Target, a bacterial GyrI-like domain-containing protein: MNPSIKSLPETKLIGKKVRMNFLNNQTQALWKSFMPRKKEIHTRVDEDLYSVEVYDSLSYFDSFNPATEFDKWAAVKVTDLETIPDQMEELIIPSGLYAVFPFRGTDNEAPAMYQYILGTWLPSSNHQLDHRPHFTEMGEKYKNDDPDSEEELWIPIQPKSDD

Starting design, a 91-residue minibinder: MKKKQFSERQLQAIRDAGNFLIGFVSRGNPNNDIDDLDYIIDALKEFIRERAKKKGVKVEEDGDVVTLTFPDGEVLVLDLADGFEAVKEAQ

The site spans helices, strands and loops of the target. The binder's first helix lies against a largely aromatic surface that includes target F22, F61, F64 and Y114. The following binder loop reaches target W31 and the acidic D107 and E151, while the second helix and a later loop touch target L23, Q115 and P66. All structures and binding effects here are computed, and no binder was made or tested. Mutations always refer to the binder, and each variant is built on and compared with the working design, the best so far.

## Variant 1: N19V, P30E, D35I

In the binder, N19 rests against target Q115 and L118, P30 against target W31 and M35, and D35 hydrogen-bonds to target N25 and the backbone of T27 and Q28. The mutated binder is predicted to grip the target less tightly and is set aside. No reliable pose emerges. Isoleucine cannot make the aspartate's side-chain hydrogen bonds, a plausible cost, but any of the mutations could be responsible.

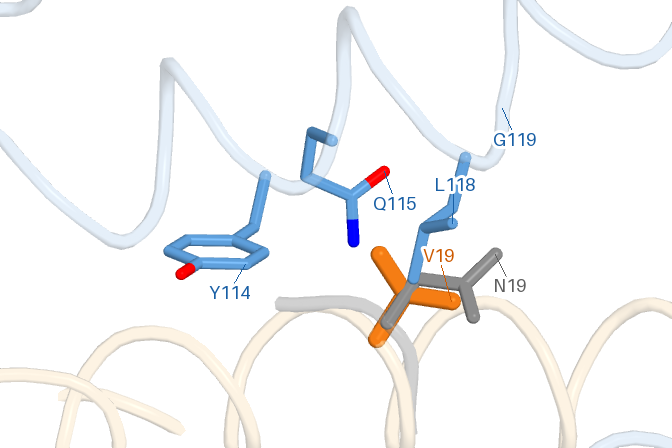
N19V near target Y114, Q115 and L118, with the old side chain gray, the new one orange and target residues blue. These views use one predicted model apiece and draw its polar contacts as dashes; only those that persist from model to model count as bonds in the text.

## Variant 2: R27I

Binder R27 forms salt bridges with target D107 and E151 and lies against F103 and A110. The model suggests that R27I leaves affinity about where it was, and the working design stays. Isoleucine touches target D107 and A110 without any charge pairing. The salt bridges thus appear dispensable in this background, perhaps because they barely repay the cost of stripping water from the charges.

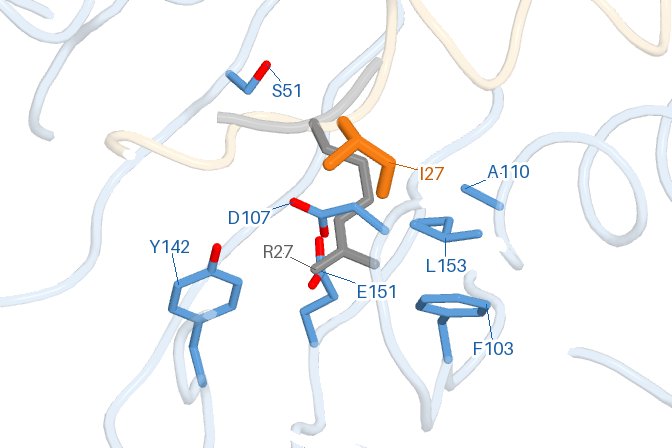
R27I among target F103, D107, A110 and E151.

## Variant 3: N19D

N19D puts a charge on the first-helix residue that meets target Q115 and L118. In simulations of the complex, this variant is predicted to bind less favorably than the working design and is dropped. Its placement is uncertain, but since aspartate nearly matches asparagine in shape, the likely problem is a carboxylate beside the nonpolar target L118.

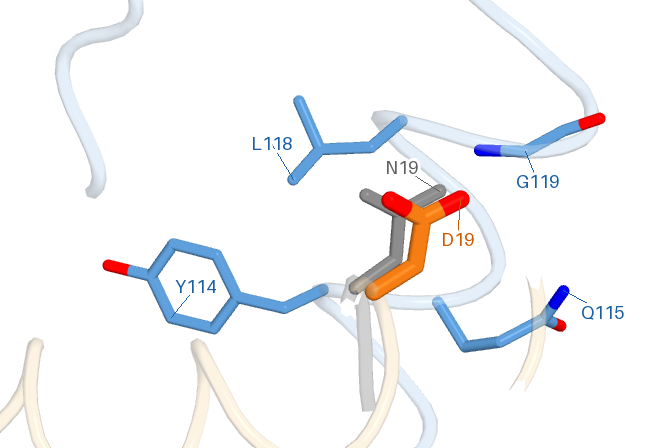
N19D beside target Y114, Q115 and L118.

## Variant 4: F24I, D35R, F84I

Binder F24 contacts target P111, D35 hydrogen-bonds along target N25, T27 and Q28, and F84 lies on target F64 and P66. The predicted outcome of replacing all three is a large decline in binding, so none is kept. The model finds no dependable arrangement. Both the loss of aromatic surface and the charge reversal at position 35 could contribute.

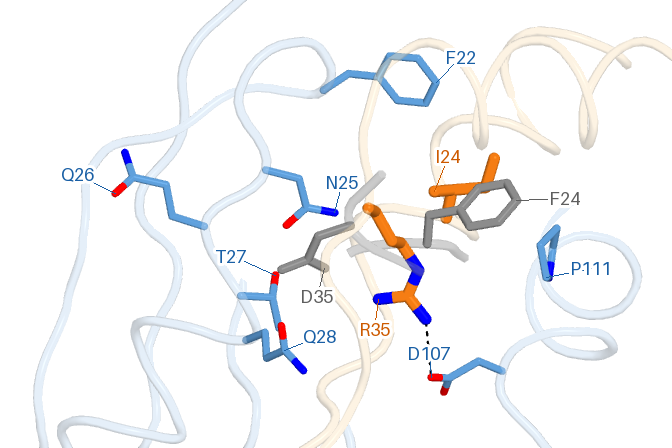
D35R and F24I with target N25, T27, Q28 and P111.

## Variant 5: F84W

F84W enlarges the ring that the binder's later loop sets against target F64 and P66. This form is predicted to grip the target more tightly and becomes the working design. Tryptophan keeps those contacts, and a backbone hydrogen bond to target N65 appears. The broader indole probably covers the target's phenylalanine and proline rings more fully.

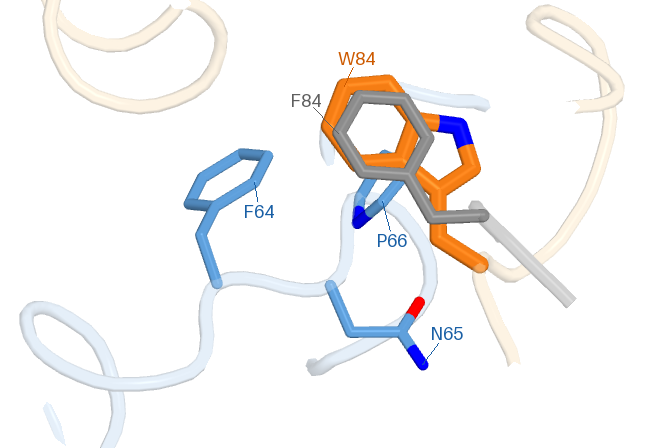
F84W against target F64, N65 and P66.

## Variant 6: D16A, L21M, R27D

Binder D16 only grazes target Q115, L21 sits against target F22 and F64, and R27 pairs with target D107 and E151. The model suggests that these mutations leave affinity far lower than before, and they are discarded. No trustworthy pose results. Although isoleucine was tolerated at position 27, aspartate could be repelled by the target's acids; its effect cannot be separated from the others.

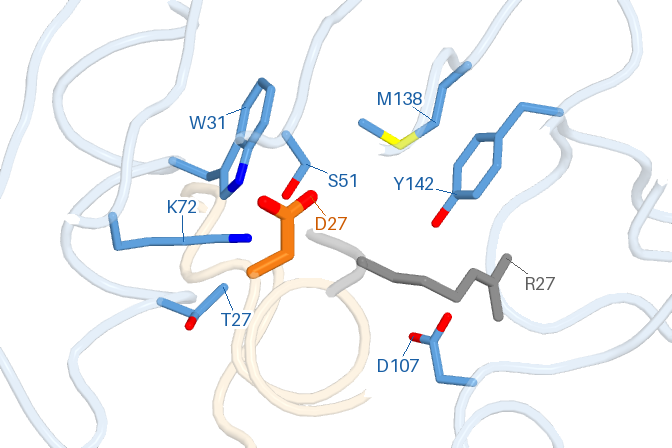
R27D, with the variant laid onto the earlier design's pose, near target W31, K72, D107 and Y142.

## Variant 7: I14D, G18A, I40V

Binder I14 leans on target F64, G18 brushes the same ring, and I40 makes marginal contact with target F22 and N25. From simulations, the variant is expected to bind much less favorably than the working design, which is retained. The complex is poorly defined. Aspartate is an unlikely partner for a phenylalanine, and the added methyl at position 18 might crowd it, though neither mutation is isolated.

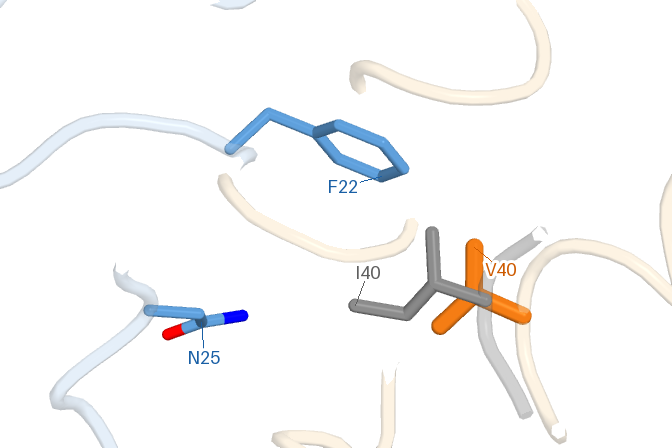
I40V near target F22 and N25.

## Variant 8: G28P, P30L, I34L

In the loop after the first helix, binder G28 hardly reaches target W31, S51 and M138, P30 contacts target W31 and K32, and I34 contacts target D107. The computed outcome for binding is an improvement, and all three mutations enter the working design.

P28 now nestles against target W31, M138 and Y142. L30 meets target K32 and N144, and L34 touches target N108 as well as D107. Proline may fill space that glycine left empty while stiffening the loop, but the gain belongs to the set as a whole.

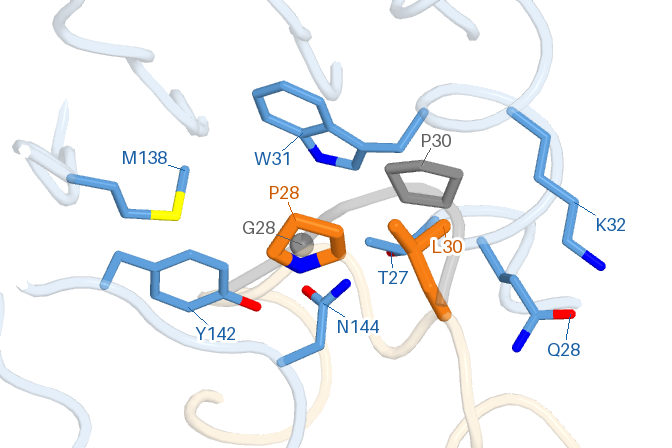
P30L and G28P among target W31, K32, M138, Y142 and N144.

## Variant 9: N32S, I40M, D82T

Binder N32 hydrogen-bonds to target D107 and, through the backbone, to Q28. Binder I40 skims target F22 and N25, and D82 skims target L23 and P66. This form is predicted to grip about as tightly as before and is not adopted. Serine preserves the hydrogen bonds, methionine makes fuller contact with target F22 and N25, and threonine stays peripheral. Binder I22 loses contact with target F64, which may offset the added packing.

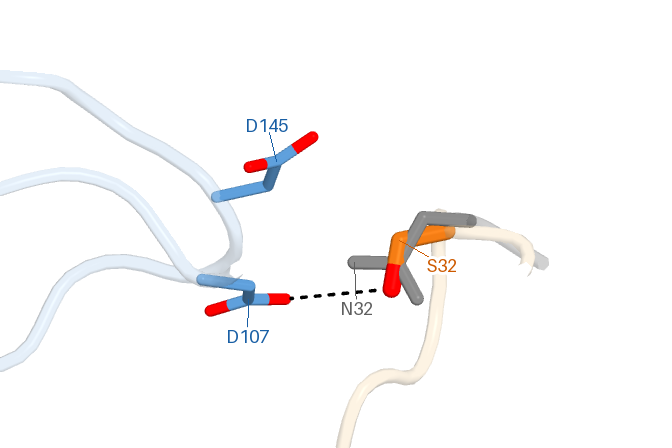
N32S near target D107 and D145.

## Variant 10: R27M, F47I, D82S

Binder R27 now contacts target F103 and Y142 alongside its salt bridges, F47 rests on target Q115, and D82 lies at the margin near target L23 and P66. The model suggests that the mutations leave affinity much lower, and the working design stands. No pose is reliable enough to explain the drop. Since R27I was tolerated earlier, losing the charge need not be the cause; the smaller side chain at position 47 is also a candidate.

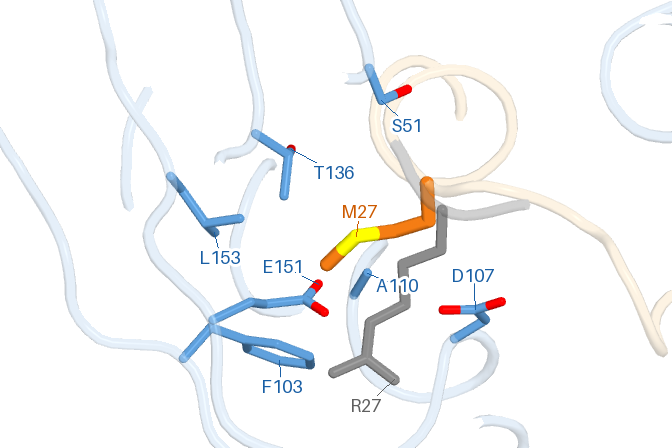
R27M among target F103, D107, A110 and E151.

## Variant 11: Q5E, R15K, F24Y

Binder Q5 has no persistent target contact, R15 hydrogen-bonds to the backbone of target D62, and F24 lies on target P111. In simulations, this variant is predicted to bind far less favorably and is rejected. K15 still touches target D62 but lacks the hydrogen bond, Y24 stays on target P111, and binder D35 loses its hydrogen bond to target N25. Lysine may be unable to mimic arginine's reach and geometry, although these small shifts do not clearly account for so large a decline.

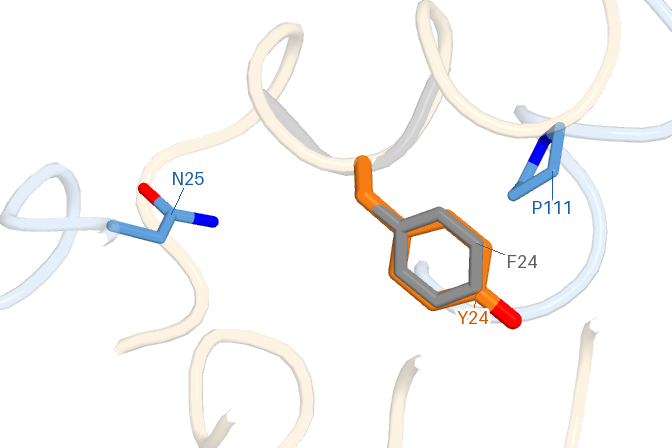
F24Y beside target N25 and P111.

## Variant 12: L30Q

L30Q replaces the leucine lying against target K32 and N144 with a polar residue of similar size. The predicted outcome is a decline in binding, so leucine stays. Glutamine keeps contact with target N144 but loses K32, and new hydrogen bonds elsewhere do not compensate. Leucine probably suits the hydrocarbon portion of the lysine side chain better.

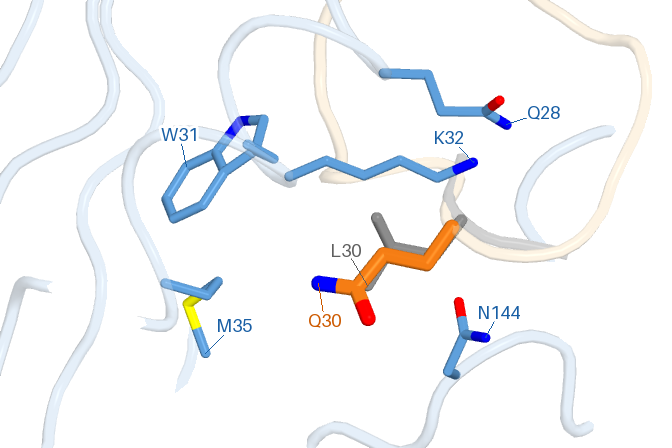
L30Q near target W31, K32 and N144.

## Variant 13: D16N, L30V, N31R

Binder D16 is at the fringe of target Q115, L30 contacts target K32 and N144, and N31 lightly touches target Q28, N144 and D145. The mutated form is predicted to grip less tightly and is not carried forward. N16 hydrogen-bonds to target Q115, V30 trades target K32 for D145 and backbone hydrogen bonds, and R31 lies against target D145. Binder N32 loses its hydrogen bond to target D107, suggesting a loop rearrangement that costs more than it gains.

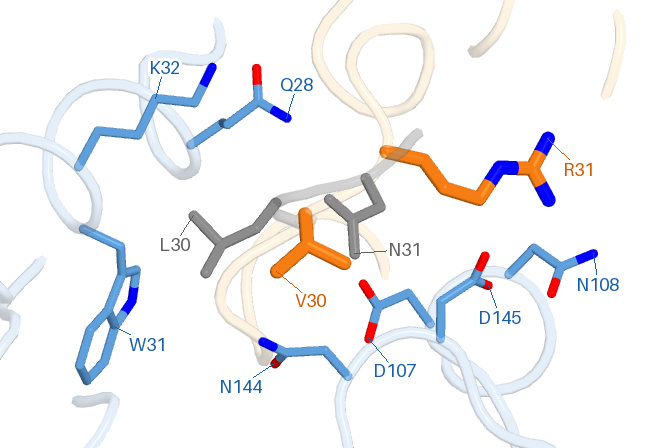
L30V and N31R with target Q28, K32, D107, N144 and D145.

## Variant 14: D16Y, F20Y, R27N

Binder D16 scarcely meets target Q115, F20 covers target P111, A112 and Q115, and R27 reaches target F103, D107, Y142 and E151. The model suggests that affinity ends up far lower, and the variant is abandoned. Y16 takes over contact with target Q115 from Y20. N27 hydrogen-bonds to target T136 and E151 but gives up the salt bridges and aromatic neighbors. Binder I14 and I22 lose target F64 and F22, respectively, so a shifted first helix may be part of the cost.

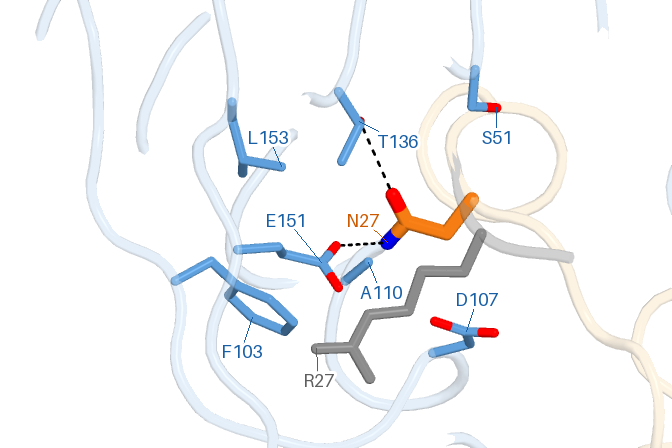
R27N among target F103, D107, T136 and E151.

## Variant 15: N32S, I40M, D42E

Binder N32 hydrogen-bonds to target Q28 and D107, I40 just reaches target F22 and N25, and D42, in the second helix, makes no lasting target contact. From simulations, this variant is expected to bind more favorably and becomes the working design.

S32 keeps the hydrogen bonds and fits closer against target D107, M40 rests on target F22, and binder I22 gains target L118 while losing F64. E42 remains off the interface. N32S and I40M gave no gain when combined with D82T, and the contacts do not readily explain the difference. Glutamate's greater helix propensity is one possibility.

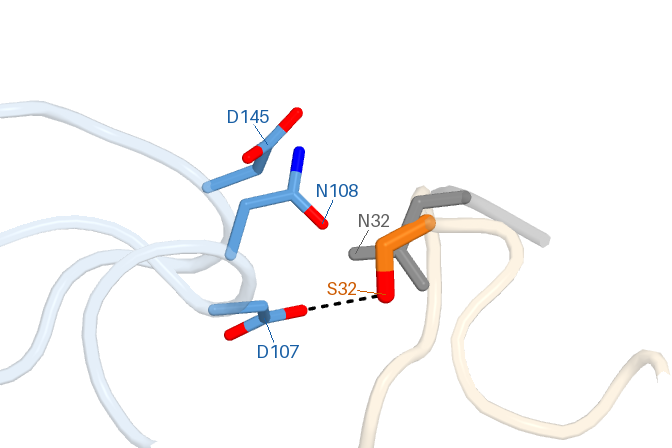
N32S near target D107, N108 and D145.

## Variant 16: V25L, L30H, D82M

Binder V25 sits among target M20, F22, E53 and F70, L30 contacts target K32, and D82 grazes target L23 and P66. The computed outcome is a steep decline in binding, and the working design is unchanged. L25 loses target M20 and E53 and meets N25, H30 moves from target K32 to W31 and N144, and M82 remains marginal. Leucine may be too large for the valine's pocket, while the lost lysine contact echoes L30Q.

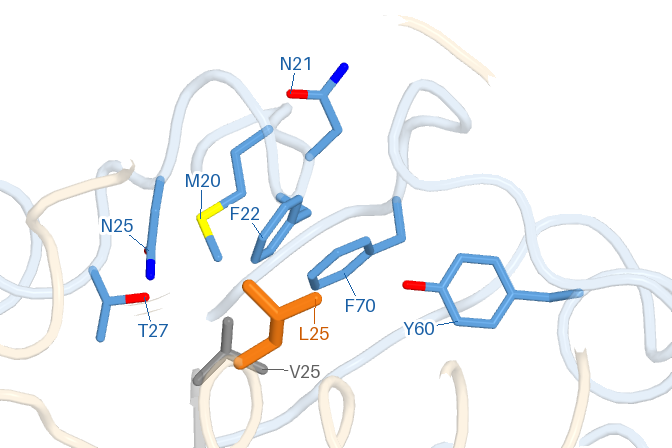
V25L among target M20, F22, N25 and F70.

## Variant 17: I22D

Binder I22 is surrounded by target F22, F61, Y114 and L118. The I22D form is predicted to grip far less tightly and is not kept. Of those neighbors, aspartate retains only Y114, and binder R15 loses its hydrogen bond to target D62. A carboxylate in this hydrophobic pocket probably pays heavily for leaving water and unsettles the helix.

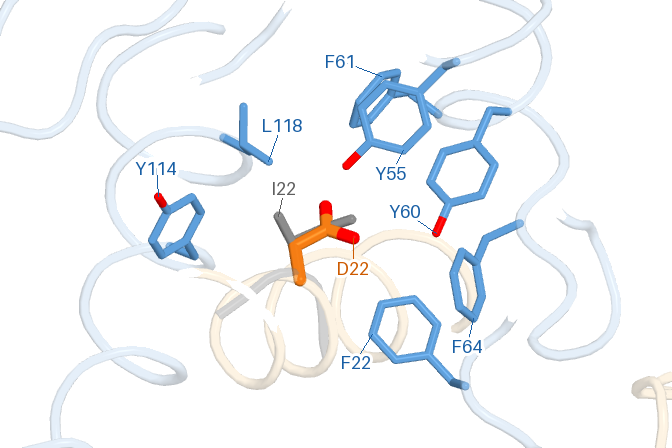
I22D among target F22, F61, Y114 and L118.

## Variant 18: L34P

Binder L34 lies against target D107, directly before D35 in the loop. The model suggests that L34P leaves affinity much lower than before, so leucine is retained. Proline leaves target D107 and only brushes Q28. Binder S32 also loses its packing against target D107, and binder D35 its hydrogen bond to target N25. Proline's constrained backbone likely distorts a stretch that accommodates either isoleucine or leucine.

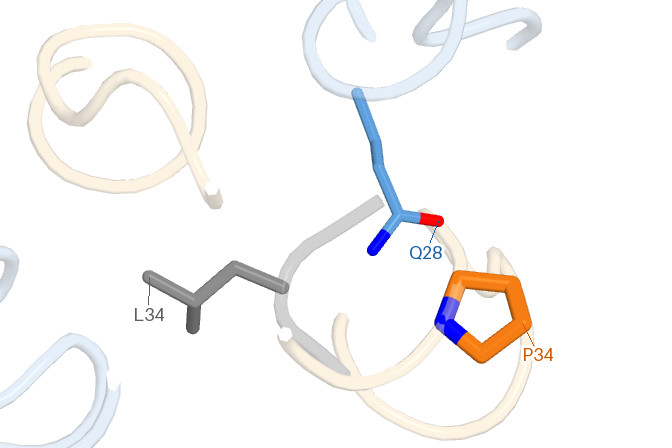
L34P near target Q28, with the old binder laid onto the new pose.

## Final design and what the target favors

The best design overall is variant 15, carrying G28P, P30L, N32S, I34L, I40M, D42E and F84W. It is predicted to bind far better than the starting design, with a confidently modelled interface.

Final sequence: MKKKQFSERQLQAIRDAGNFLIGFVSRPNLNSDLDDLDYMIEALKEFIRERAKKKGVKVEEDGDVVTLTFPDGEVLVLDLADGWEAVKEAQ

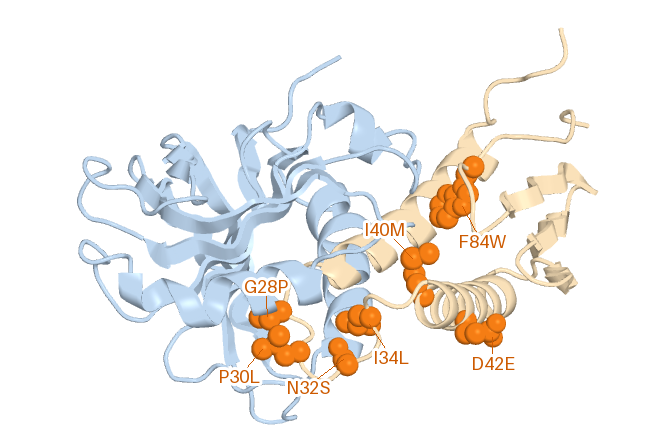
The whole final complex, with the target pale blue, the binder pale orange and side chains that differ from the start as orange spheres.

The predictions favor a hydrophobic face on the binder's first helix, with I22 in the pocket formed by target F22, F61, Y114 and L118, and a neutral residue at position 19 beside it. Binder I14, F20, L21, F24 and V25 complete that face, with R15 bonding to the target backbone, although these positions were changed only in combinations. At position 84, tryptophan is favored over phenylalanine against target F64 and P66.

In the loop after the first helix, the predictions favor leucine at position 30 against target K32 and an aliphatic residue at 34 against target D107. Binder P28, beside target W31, M138 and Y142, and S32 and M40 are supported only as parts of sets. Binder D35 supplies hydrogen bonds around target N25, and R27 pairs with target D107 and E151, though isoleucine served about as well there in the starting design.

The clearest things to avoid, according to the predictions, are aspartate at binder positions 19 and 22, glutamine at 30 and proline at 34. Added hydrogen bonds alone offer no assurance of better predicted binding when nonpolar packing is lost.